Engineer: The target is the SCP2 domain-containing protein from Candidatus Lokiarchaeota archaeon, possibly one domain of it. The site is awkward: a largely helical surface where oily side chains sit among lysines, arginines and acids. A binder has to cover the oily parts and still answer charges of both signs. We start from an antibody Fv.

Target sequence: MKEAQKNTVLSLFTRSLEAIVERKRKNPNFMKKIKKLNVKLNIGLEIDKDEYIWFHFILNNGKVETDKGRLEENFDLVIMAVPEDLMFFTNGENSLFHMLFKKNKFGKRKLQIKKGSTGRNLKKLIKIPAILSLDNGKK

Starting sequence: VH: EVQLLESGGGLVQPGGSLRLSCAASGFTISVSQMSWVRQAPGKGLELVSDIHRWSKKLATYYSDSVKDRFTISRDDSKNTLYLQMNSLRAEDTAVYYCTVLYDSYKFYWGQGTLVTVSS VL: DIQLTQSPSSLSASVGDRVTITCRASQSLSSFFSLFLHWYQQKPGKAPKLLIYRASSLESGVPSRFSGSGSGTDFTLTISSLQPEDFATYYCQHLFDKPFTFGGGTKVEIK

Analyst: H: and L: mark the binder's heavy and light chains, each numbered straight along its own sequence; target residues carry no prefix. The structures and the changes in binding discussed here are computed by a model, not measured in an experiment.

Engineer: Take the heavy chain first, with two substitutions: H:W54I in CDR-H2 and H:D103F in CDR-H3. What happens?

Analyst: This design is predicted to diminish binding, so the parent sequence stays. H:Trp54 lies across Leu10, Ser11, Thr14 and Lys68, and H:Ile54 keeps none of that. H:Asp103 forms a salt bridge with Arg23; H:Phe103 instead covers Ala19, Ile20, Arg23 and Leu134. The whole pose shifts, so blame is hard to divide, but losing a broad aromatic contact and a charge pair plausibly outweighs the new oily one.

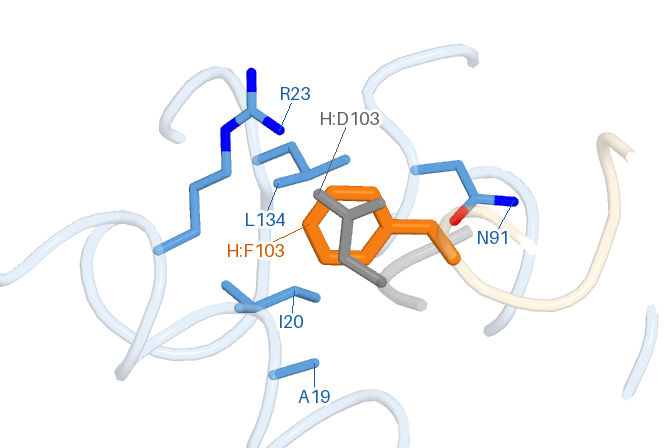
H:D103F, with the old side chain in gray, the new one in orange and target residues including Ala19, Arg23 and Leu134 in blue. Dashes in these pictures mark polar contacts in a single prediction; some don't hold up in repeat predictions, and the text doesn't count them.

Engineer: Now CDR-L1 of the same parent sequence: L:S31N with L:L35D.

Analyst: The modelled interaction gets much weaker, and neither substitution is kept. In the parent sequence L:Ser31 hydrogen-bonds to Lys105, and L:Leu35 nestles against Pro83, Glu84 and Met87. The model finds no reliable placement for the variant, so there are no new contacts to read. A likely factor is L:Asp35, which would put a negative charge where an oily side chain meets Pro83 and Met87, with acidic Glu84 alongside.

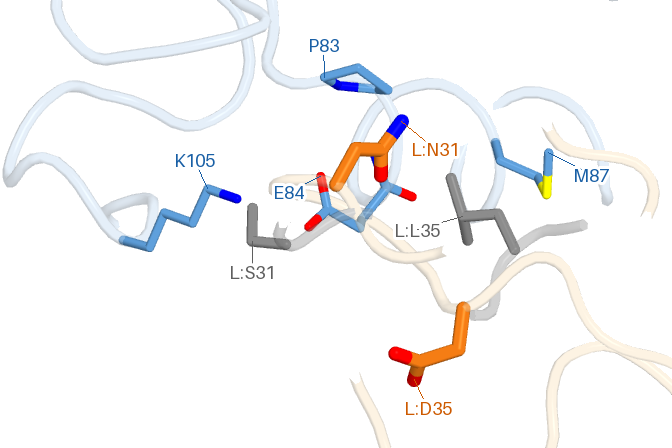
L:S31N and L:L35D laid onto the earlier design's pose, near target Pro83, Glu84, Met87 and Lys105.

Engineer: Back to H:Asp103, this time with H:D103E, plus L:D97S in CDR-L3.

Analyst: This design scores above the parent sequence, and both substitutions carry forward. H:Glu103 keeps the salt bridge with Arg23, and its backbone adds a hydrogen bond to Ser16. L:Asp97 hydrogen-bonds to Gln5; L:Ser97 gives that up but still touches Gln5. Glutamate's longer acidic side chain may suit Arg23 better, though the two changes arrive together and neither can claim the gain.

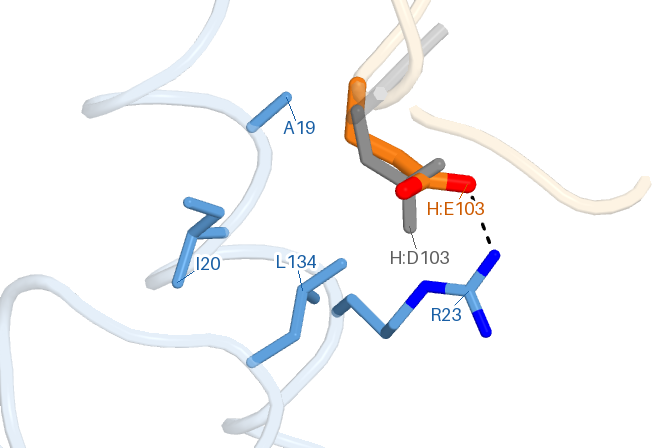
H:D103E, beside target Ala19, Ile20, Arg23 and Leu134.

Engineer: From that new parent sequence, three CDR-H1 and CDR-L1 changes: H:T28I, H:S32R and L:S31N.

Analyst: Predicted binding drops, and the parent sequence stands. H:Ile28 still touches Glu22, as H:Thr28 does, and its backbone now hydrogen-bonds there. H:Arg32 gains a salt bridge with Glu22 and contact with Ala19, where H:Ser32 does little. Against that, L:Asn31 loses the hydrogen bond to Lys105, and H:Ser55 loses its own to Asp67. Perhaps the new charge pair at the edge costs more in existing contacts than it returns.

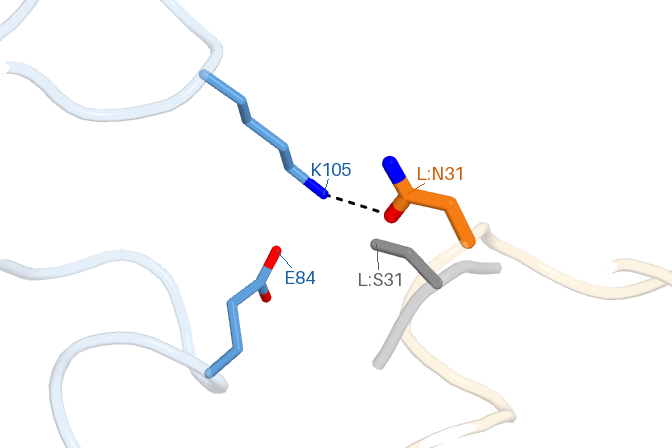
L:S31N, beside target Glu84 and Lys105.

Engineer: Next, H:H52N and H:S55P in CDR-H2, with L:L35I in CDR-L1.

Analyst: Binding is predicted to diminish sharply, and all three are dropped. Beforehand, H:His52 contacts Arg15 and hydrogen-bonds to Ser11, H:Ser55 hydrogen-bonds to Asp67 through both side chain and backbone, and L:Leu35 sits against Glu84 and Met87. Again the model cannot place the variant reliably. Proline lacks serine's hydroxyl and stiffens the loop, which may contribute, but the result cannot be pinned on one substitution.

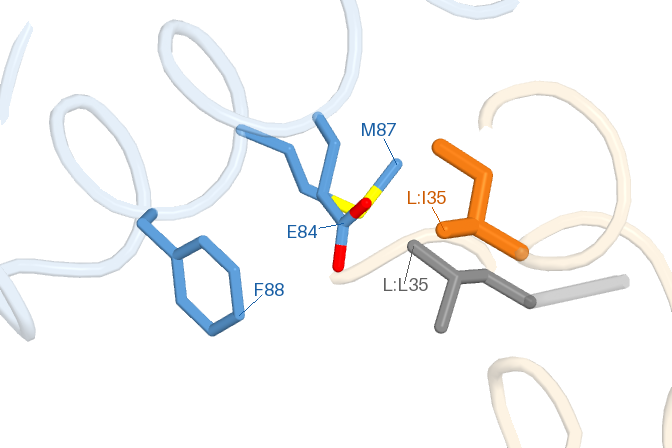
L:L35I, beside target Glu84, Met87 and Phe88.

Engineer: What if the two CDR-H3 and CDR-L3 acids return, as H:E103D and L:S97D, alongside L:F100Y?

Analyst: The design scores level with the parent sequence, which therefore remains. H:Asp103 keeps the salt bridge with Arg23 but loses the backbone hydrogen bond to Ser16. L:Asp97 makes only loose contact around Gln5, and L:Tyr100 sits less firmly against Thr8 than L:Phe100 does. Either acid at H:103 can pair with Arg23, which may be why little changes. It also leaves the advantage of glutamate over aspartate unsettled.

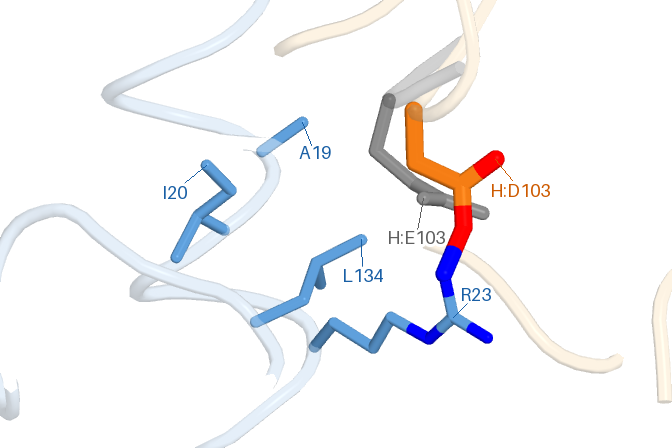
H:E103D, beside target Ala19, Ile20, Arg23 and Leu134.

Engineer: Two tyrosines in the light chain, then: L:S30Y in CDR-L1 and L:K98Y in CDR-L3.

Analyst: The modelled interaction gets stronger, and both tyrosines join the parent sequence. L:Ser30 has no lasting contact with the target, while L:Tyr30 reaches Met1. L:Lys98 has a backbone hydrogen bond to Thr8 but holds its positive charge close to Arg15; L:Tyr98 shows no firm contact of its own in this model. Relief of that repulsion, together with the new contact at Met1, is a reasonable explanation, with the shares unknown.

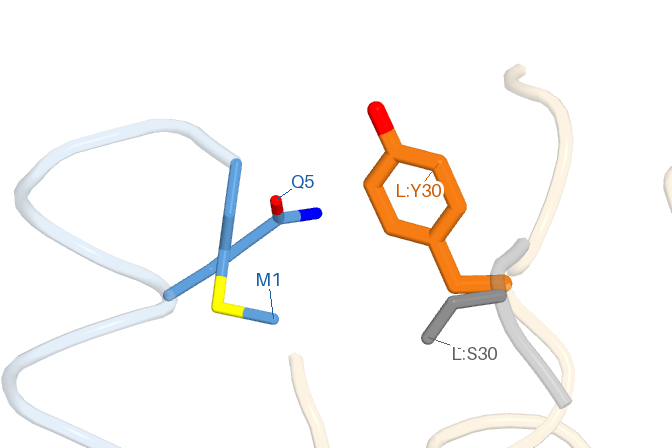
L:S30Y, beside target Met1 and Gln5.

Engineer: With the tyrosines in place, try H:H52N, H:Y105L in CDR-H3 and L:L35M.

Analyst: This one falls below the parent sequence and goes no further. Yet the contacts look richer: H:Asn52 hydrogen-bonds to Ser11 and Arg15, H:Leu105 adds Leu12 to the Met87 contact made by H:Tyr105, and L:Met35 spreads from Glu84 and Met87 onto Phe13 and Pro83. Elsewhere H:Gln33 loses its hydrogen bond to Arg15 and H:Tyr102 leaves Arg23. Those losses may matter, but the contacts do not really explain the drop.

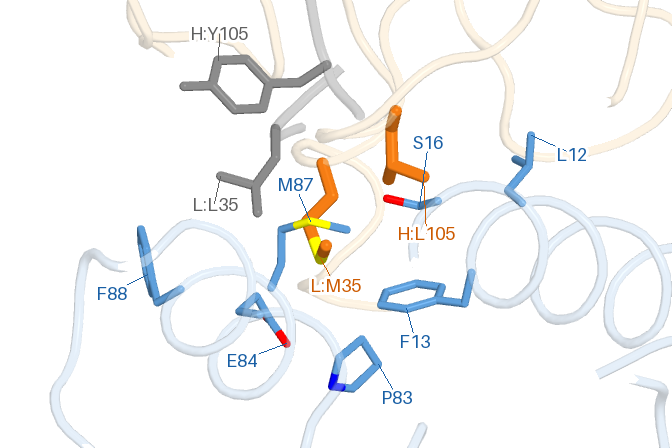
L:L35M and H:Y105L, among target residues including Leu12, Phe13, Pro83 and Met87.

Engineer: On to L:Phe32 in CDR-L1: L:F32L, paired with H:S55V.

Analyst: Weaker binding is predicted, so neither is adopted. L:Phe32 covers Val9, Phe13, Pro83 and Glu84; L:Leu32 touches Met1, Ile47 and Pro83 instead. H:Val55 cannot replace the serine's hydrogen bond to Asp67. The likely cost is a smaller, non-aromatic side chain in one place and a missing polar partner for an acid in the other.

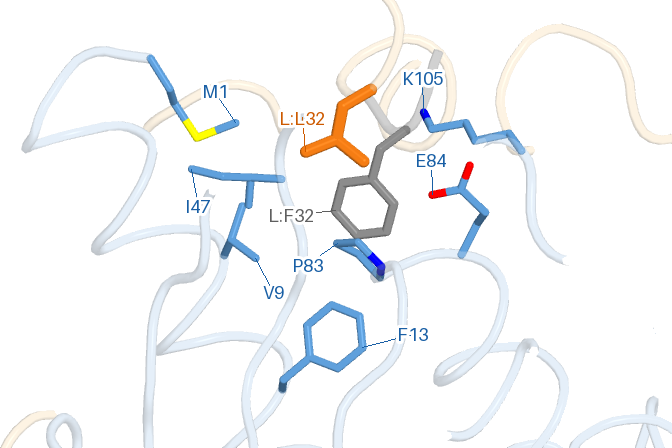
L:F32L, among target residues including Val9, Phe13, Ile47 and Pro83.

Engineer: Does a branched side chain do any better there? L:F32I, with H:R53Y in CDR-H2.

Analyst: No, the predicted interaction weakens again, and the parent sequence holds. L:Ile32 keeps Pro83 and gains Ile47 but leaves Val9, Phe13 and Glu84. H:Arg53 has a salt bridge with Glu18; H:Tyr53 has only a backbone hydrogen bond to Arg15. Reduced aromatic coverage at L:32 is a plausible cause, with the lost charge pair a second candidate.

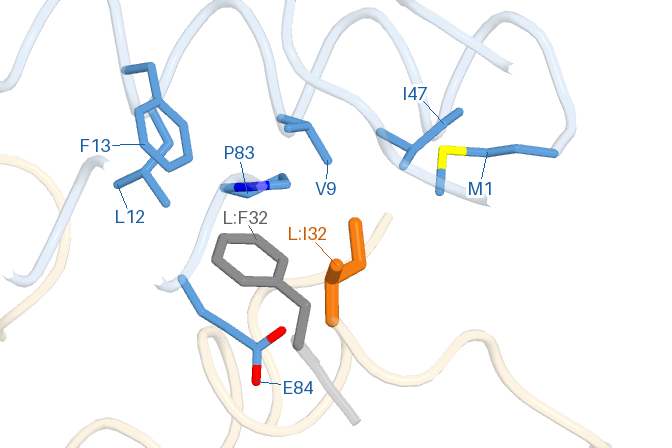
L:F32I, among target residues including Val9, Phe13, Ile47 and Pro83.

Engineer: And L:F32P with its neighbor changed too, L:S31V?

Analyst: That design is also predicted to diminish binding, and it is set aside. In this parent sequence L:Ser31 hydrogen-bonds to Glu84, whereas L:Val31 merely rests against Lys105. L:Pro32 meets Pro83 and Lys105, without Val9 or Phe13. L:Tyr30 also loses Met1, and L:Phe33 loses Gln5. Trading a polar and an aromatic side chain for two small oily ones probably suits neither position.

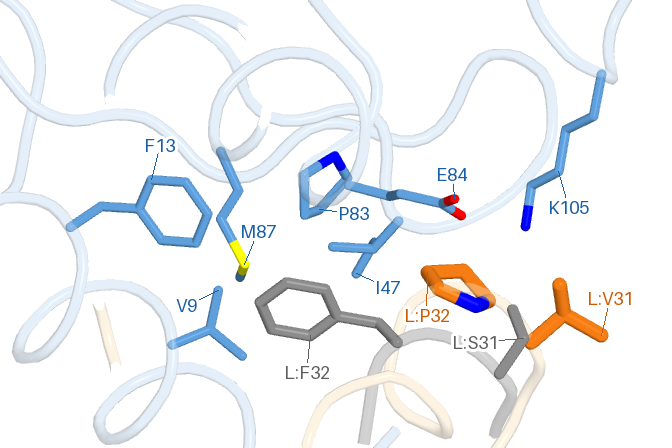
L:F32P and L:S31V, among target residues including Val9, Phe13, Glu84 and Lys105.

Engineer: Could bulk in CDR-H3 compensate? H:S104W and H:E103D, with L:F32L.

Analyst: Not here: the design scores below the parent sequence, which is unchanged. H:Trp104 makes many contacts where H:Ser104 makes few, covering Leu12, Phe13, Ser16, Met87, Thr90 and Asn91 and hydrogen-bonding to the last two. H:Asp103 pairs with Arg23. L:Leu32, however, keeps only Pro83 and Glu84, and H:His52 leaves Arg15. The smaller side chain at L:32 may be part of the cost, but the contact picture alone would not foretell this result.

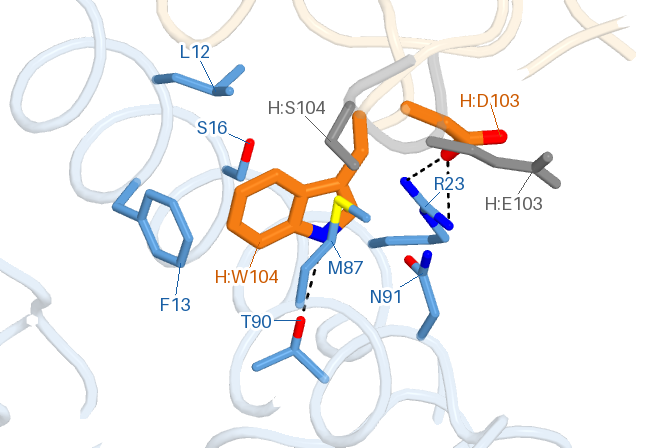
H:S104W and H:E103D, among target residues including Leu12, Arg23, Met87 and Asn91.

Engineer: A more polar version: H:H52E, H:Y105N and L:F32S.

Analyst: Predicted binding falls a long way, and all three are rejected. There are new polar contacts: H:Glu52 forms a salt bridge with Arg15 and a hydrogen bond to Ser11, H:Asn105 hydrogen-bonds to Arg15, and L:Ser32 hydrogen-bonds to Lys105, with its backbone bonding to Glu84. Gone are the Met87 contact of H:Tyr105 and the oily contacts of L:Phe32. Polar groups probably cannot repay the loss of two aromatic rings here.

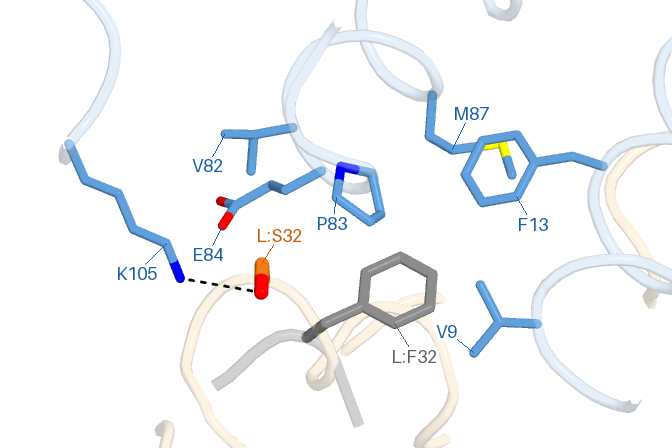
L:F32S, among target residues including Val9, Phe13, Pro83 and Lys105.

Engineer: Keep H:H52E, but now with H:Q33Y in CDR-H1 and H:Y102E in CDR-H3.

Analyst: The modelled interaction again gets weaker, leaving the parent sequence as it is. H:Gln33 hydrogen-bonds to Arg15, and H:Tyr33 scarcely reaches it. H:Glu52 bonds to Ser11 but no longer engages Arg15, and H:Glu102 gives up the contact H:Tyr102 has with Arg23. The shared theme, and a plausible reason, is a looser grip on the target's arginines, even with added negative charge.

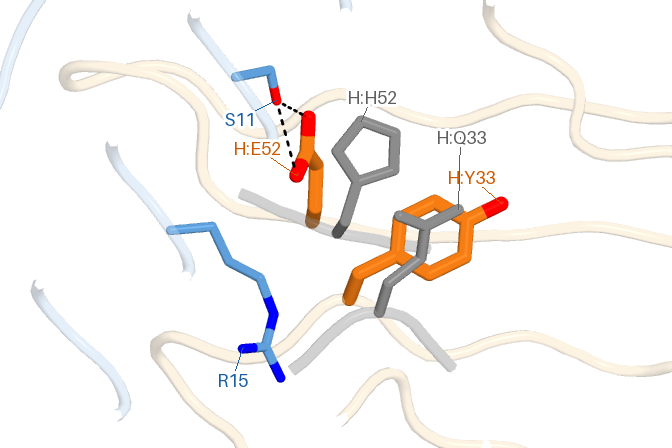
H:H52E and H:Q33Y, beside target Ser11 and Arg15.

Engineer: Three changes within CDR-H2: H:R53N, H:S55G and H:K57R.

Analyst: This design is predicted to boost binding, and all three enter the parent sequence. H:Asn53 drops the salt bridge with Glu18 and makes a backbone hydrogen bond to Arg15. H:Gly55 loses the hydrogen bond to Asp67, but H:Arg57 forms a salt bridge with that same acid, where H:Lys57 had no lasting contact. Exchanging a hydrogen bond for a charge pair at Asp67 may help, though the three are never separated.

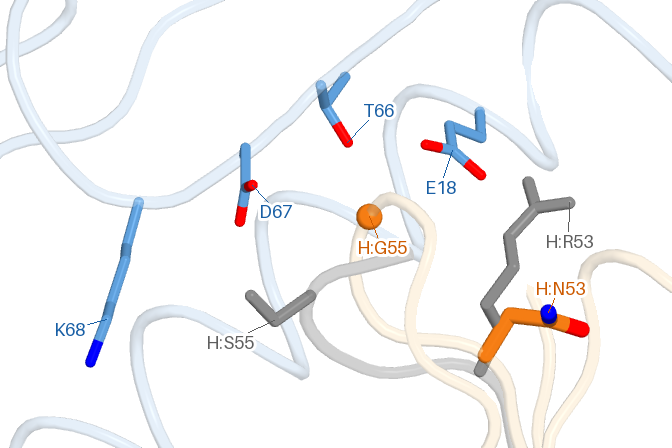
H:R53N and H:S55G, beside target Glu18, Thr66, Asp67 and Lys68.

Engineer: On that background, H:G55N and H:Y102R?

Analyst: The prediction is much weaker binding, and both are discarded. H:Asn55 gains a backbone hydrogen bond to Asp67, so nothing at that position obviously accounts for the fall. H:Arg102 places a positive charge near Arg23, where H:Tyr102 is neutral. Repulsion between like charges is the simplest explanation, though the pair is tested only together.

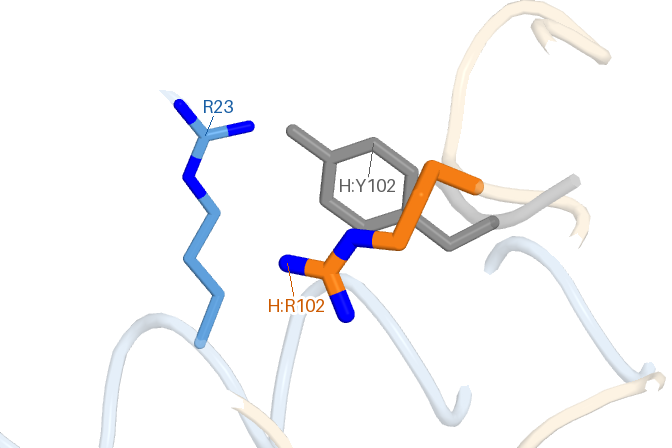
H:Y102R, beside target Arg23.

Engineer: Last pair: H:E103V and H:S104M.

Analyst: These score below the parent sequence and are not kept. H:Glu103 has a salt bridge with Arg23, a backbone hydrogen bond to Ser16, and contact with Ala19, Ile20 and Leu134. H:Val103 retains only Ala19 and Leu134, and H:Met104 adds another touch on Leu134. An uncharged side chain cannot pair with Arg23, which probably matters more than the extra oily contact.

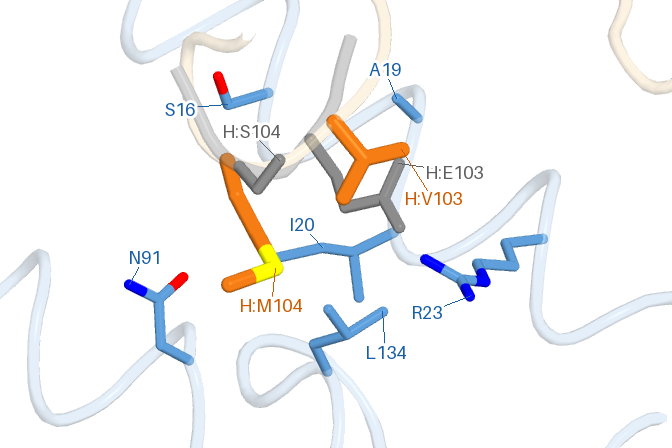
H:E103V and H:S104M, among target residues including Ser16, Arg23, Asn91 and Leu134.

Engineer: So which sequence finishes on top?

Analyst: The one carrying H:D103E, L:D97S, L:S30Y, L:K98Y, H:R53N, H:S55G and H:K57R. Its predicted binding is far stronger than that of the start. In its final model L:Tyr98 also hydrogen-bonds to Ser11 and Arg15.

Final sequence: VH: EVQLLESGGGLVQPGGSLRLSCAASGFTISVSQMSWVRQAPGKGLELVSDIHNWGKRLATYYSDSVKDRFTISRDDSKNTLYLQMNSLRAEDTAVYYCTVLYESYKFYWGQGTLVTVSS VL: DIQLTQSPSSLSASVGDRVTITCRASQSLYSFFSLFLHWYQQKPGKAPKLLIYRASSLESGVPSRFSGSGSGTDFTLTISSLQPEDFATYYCQHLFSYPFTFGGGTKVEIK

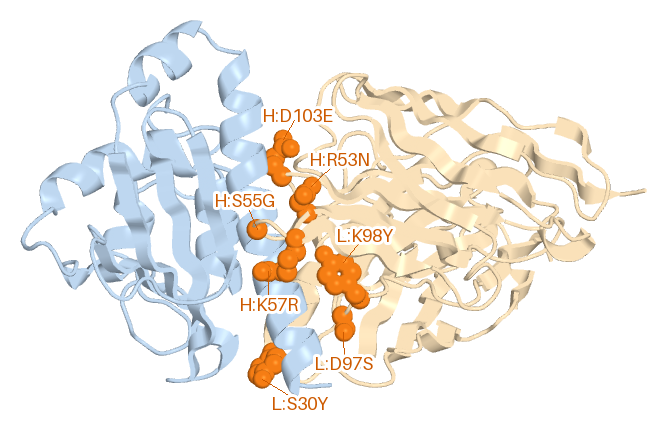
The whole final complex, with the target pale blue, the binder pale orange and the side chains that differ from the start as orange spheres.

Engineer: What does this target want from a binder?

Analyst: The predictions favor an oily, aromatic light-chain center flanked by well-matched charges. L:32 wants phenylalanine against Val9 and Pro83: leucine, isoleucine, proline and serine all do worse, though always with companions. L:35 favors leucine near Met87; aspartate, isoleucine and methionine all sit in weaker designs. Tyrosine looks useful at L:30 and L:98, which improve only as a pair.

On the heavy chain, H:103 favors an acid facing Arg23, with glutamate and aspartate not clearly separated; phenylalanine and valine both sit in weaker designs. H:102 is best left as tyrosine, and arginine there is a particular risk beside Arg23. H:54 favors a broad tryptophan, on the evidence of one paired test. H:57 favors arginine for Asp67, while the salt bridge from H:53 to Glu18 appears dispensable. Histidine at H:52 and tyrosine at H:105 also outlast their replacements.

Avoid trading aromatic coverage for scattered polar contacts, and avoid placing like charges together. Be wary of counting contacts, too: tryptophan at H:104 gains many, yet its design is still predicted to bind less well.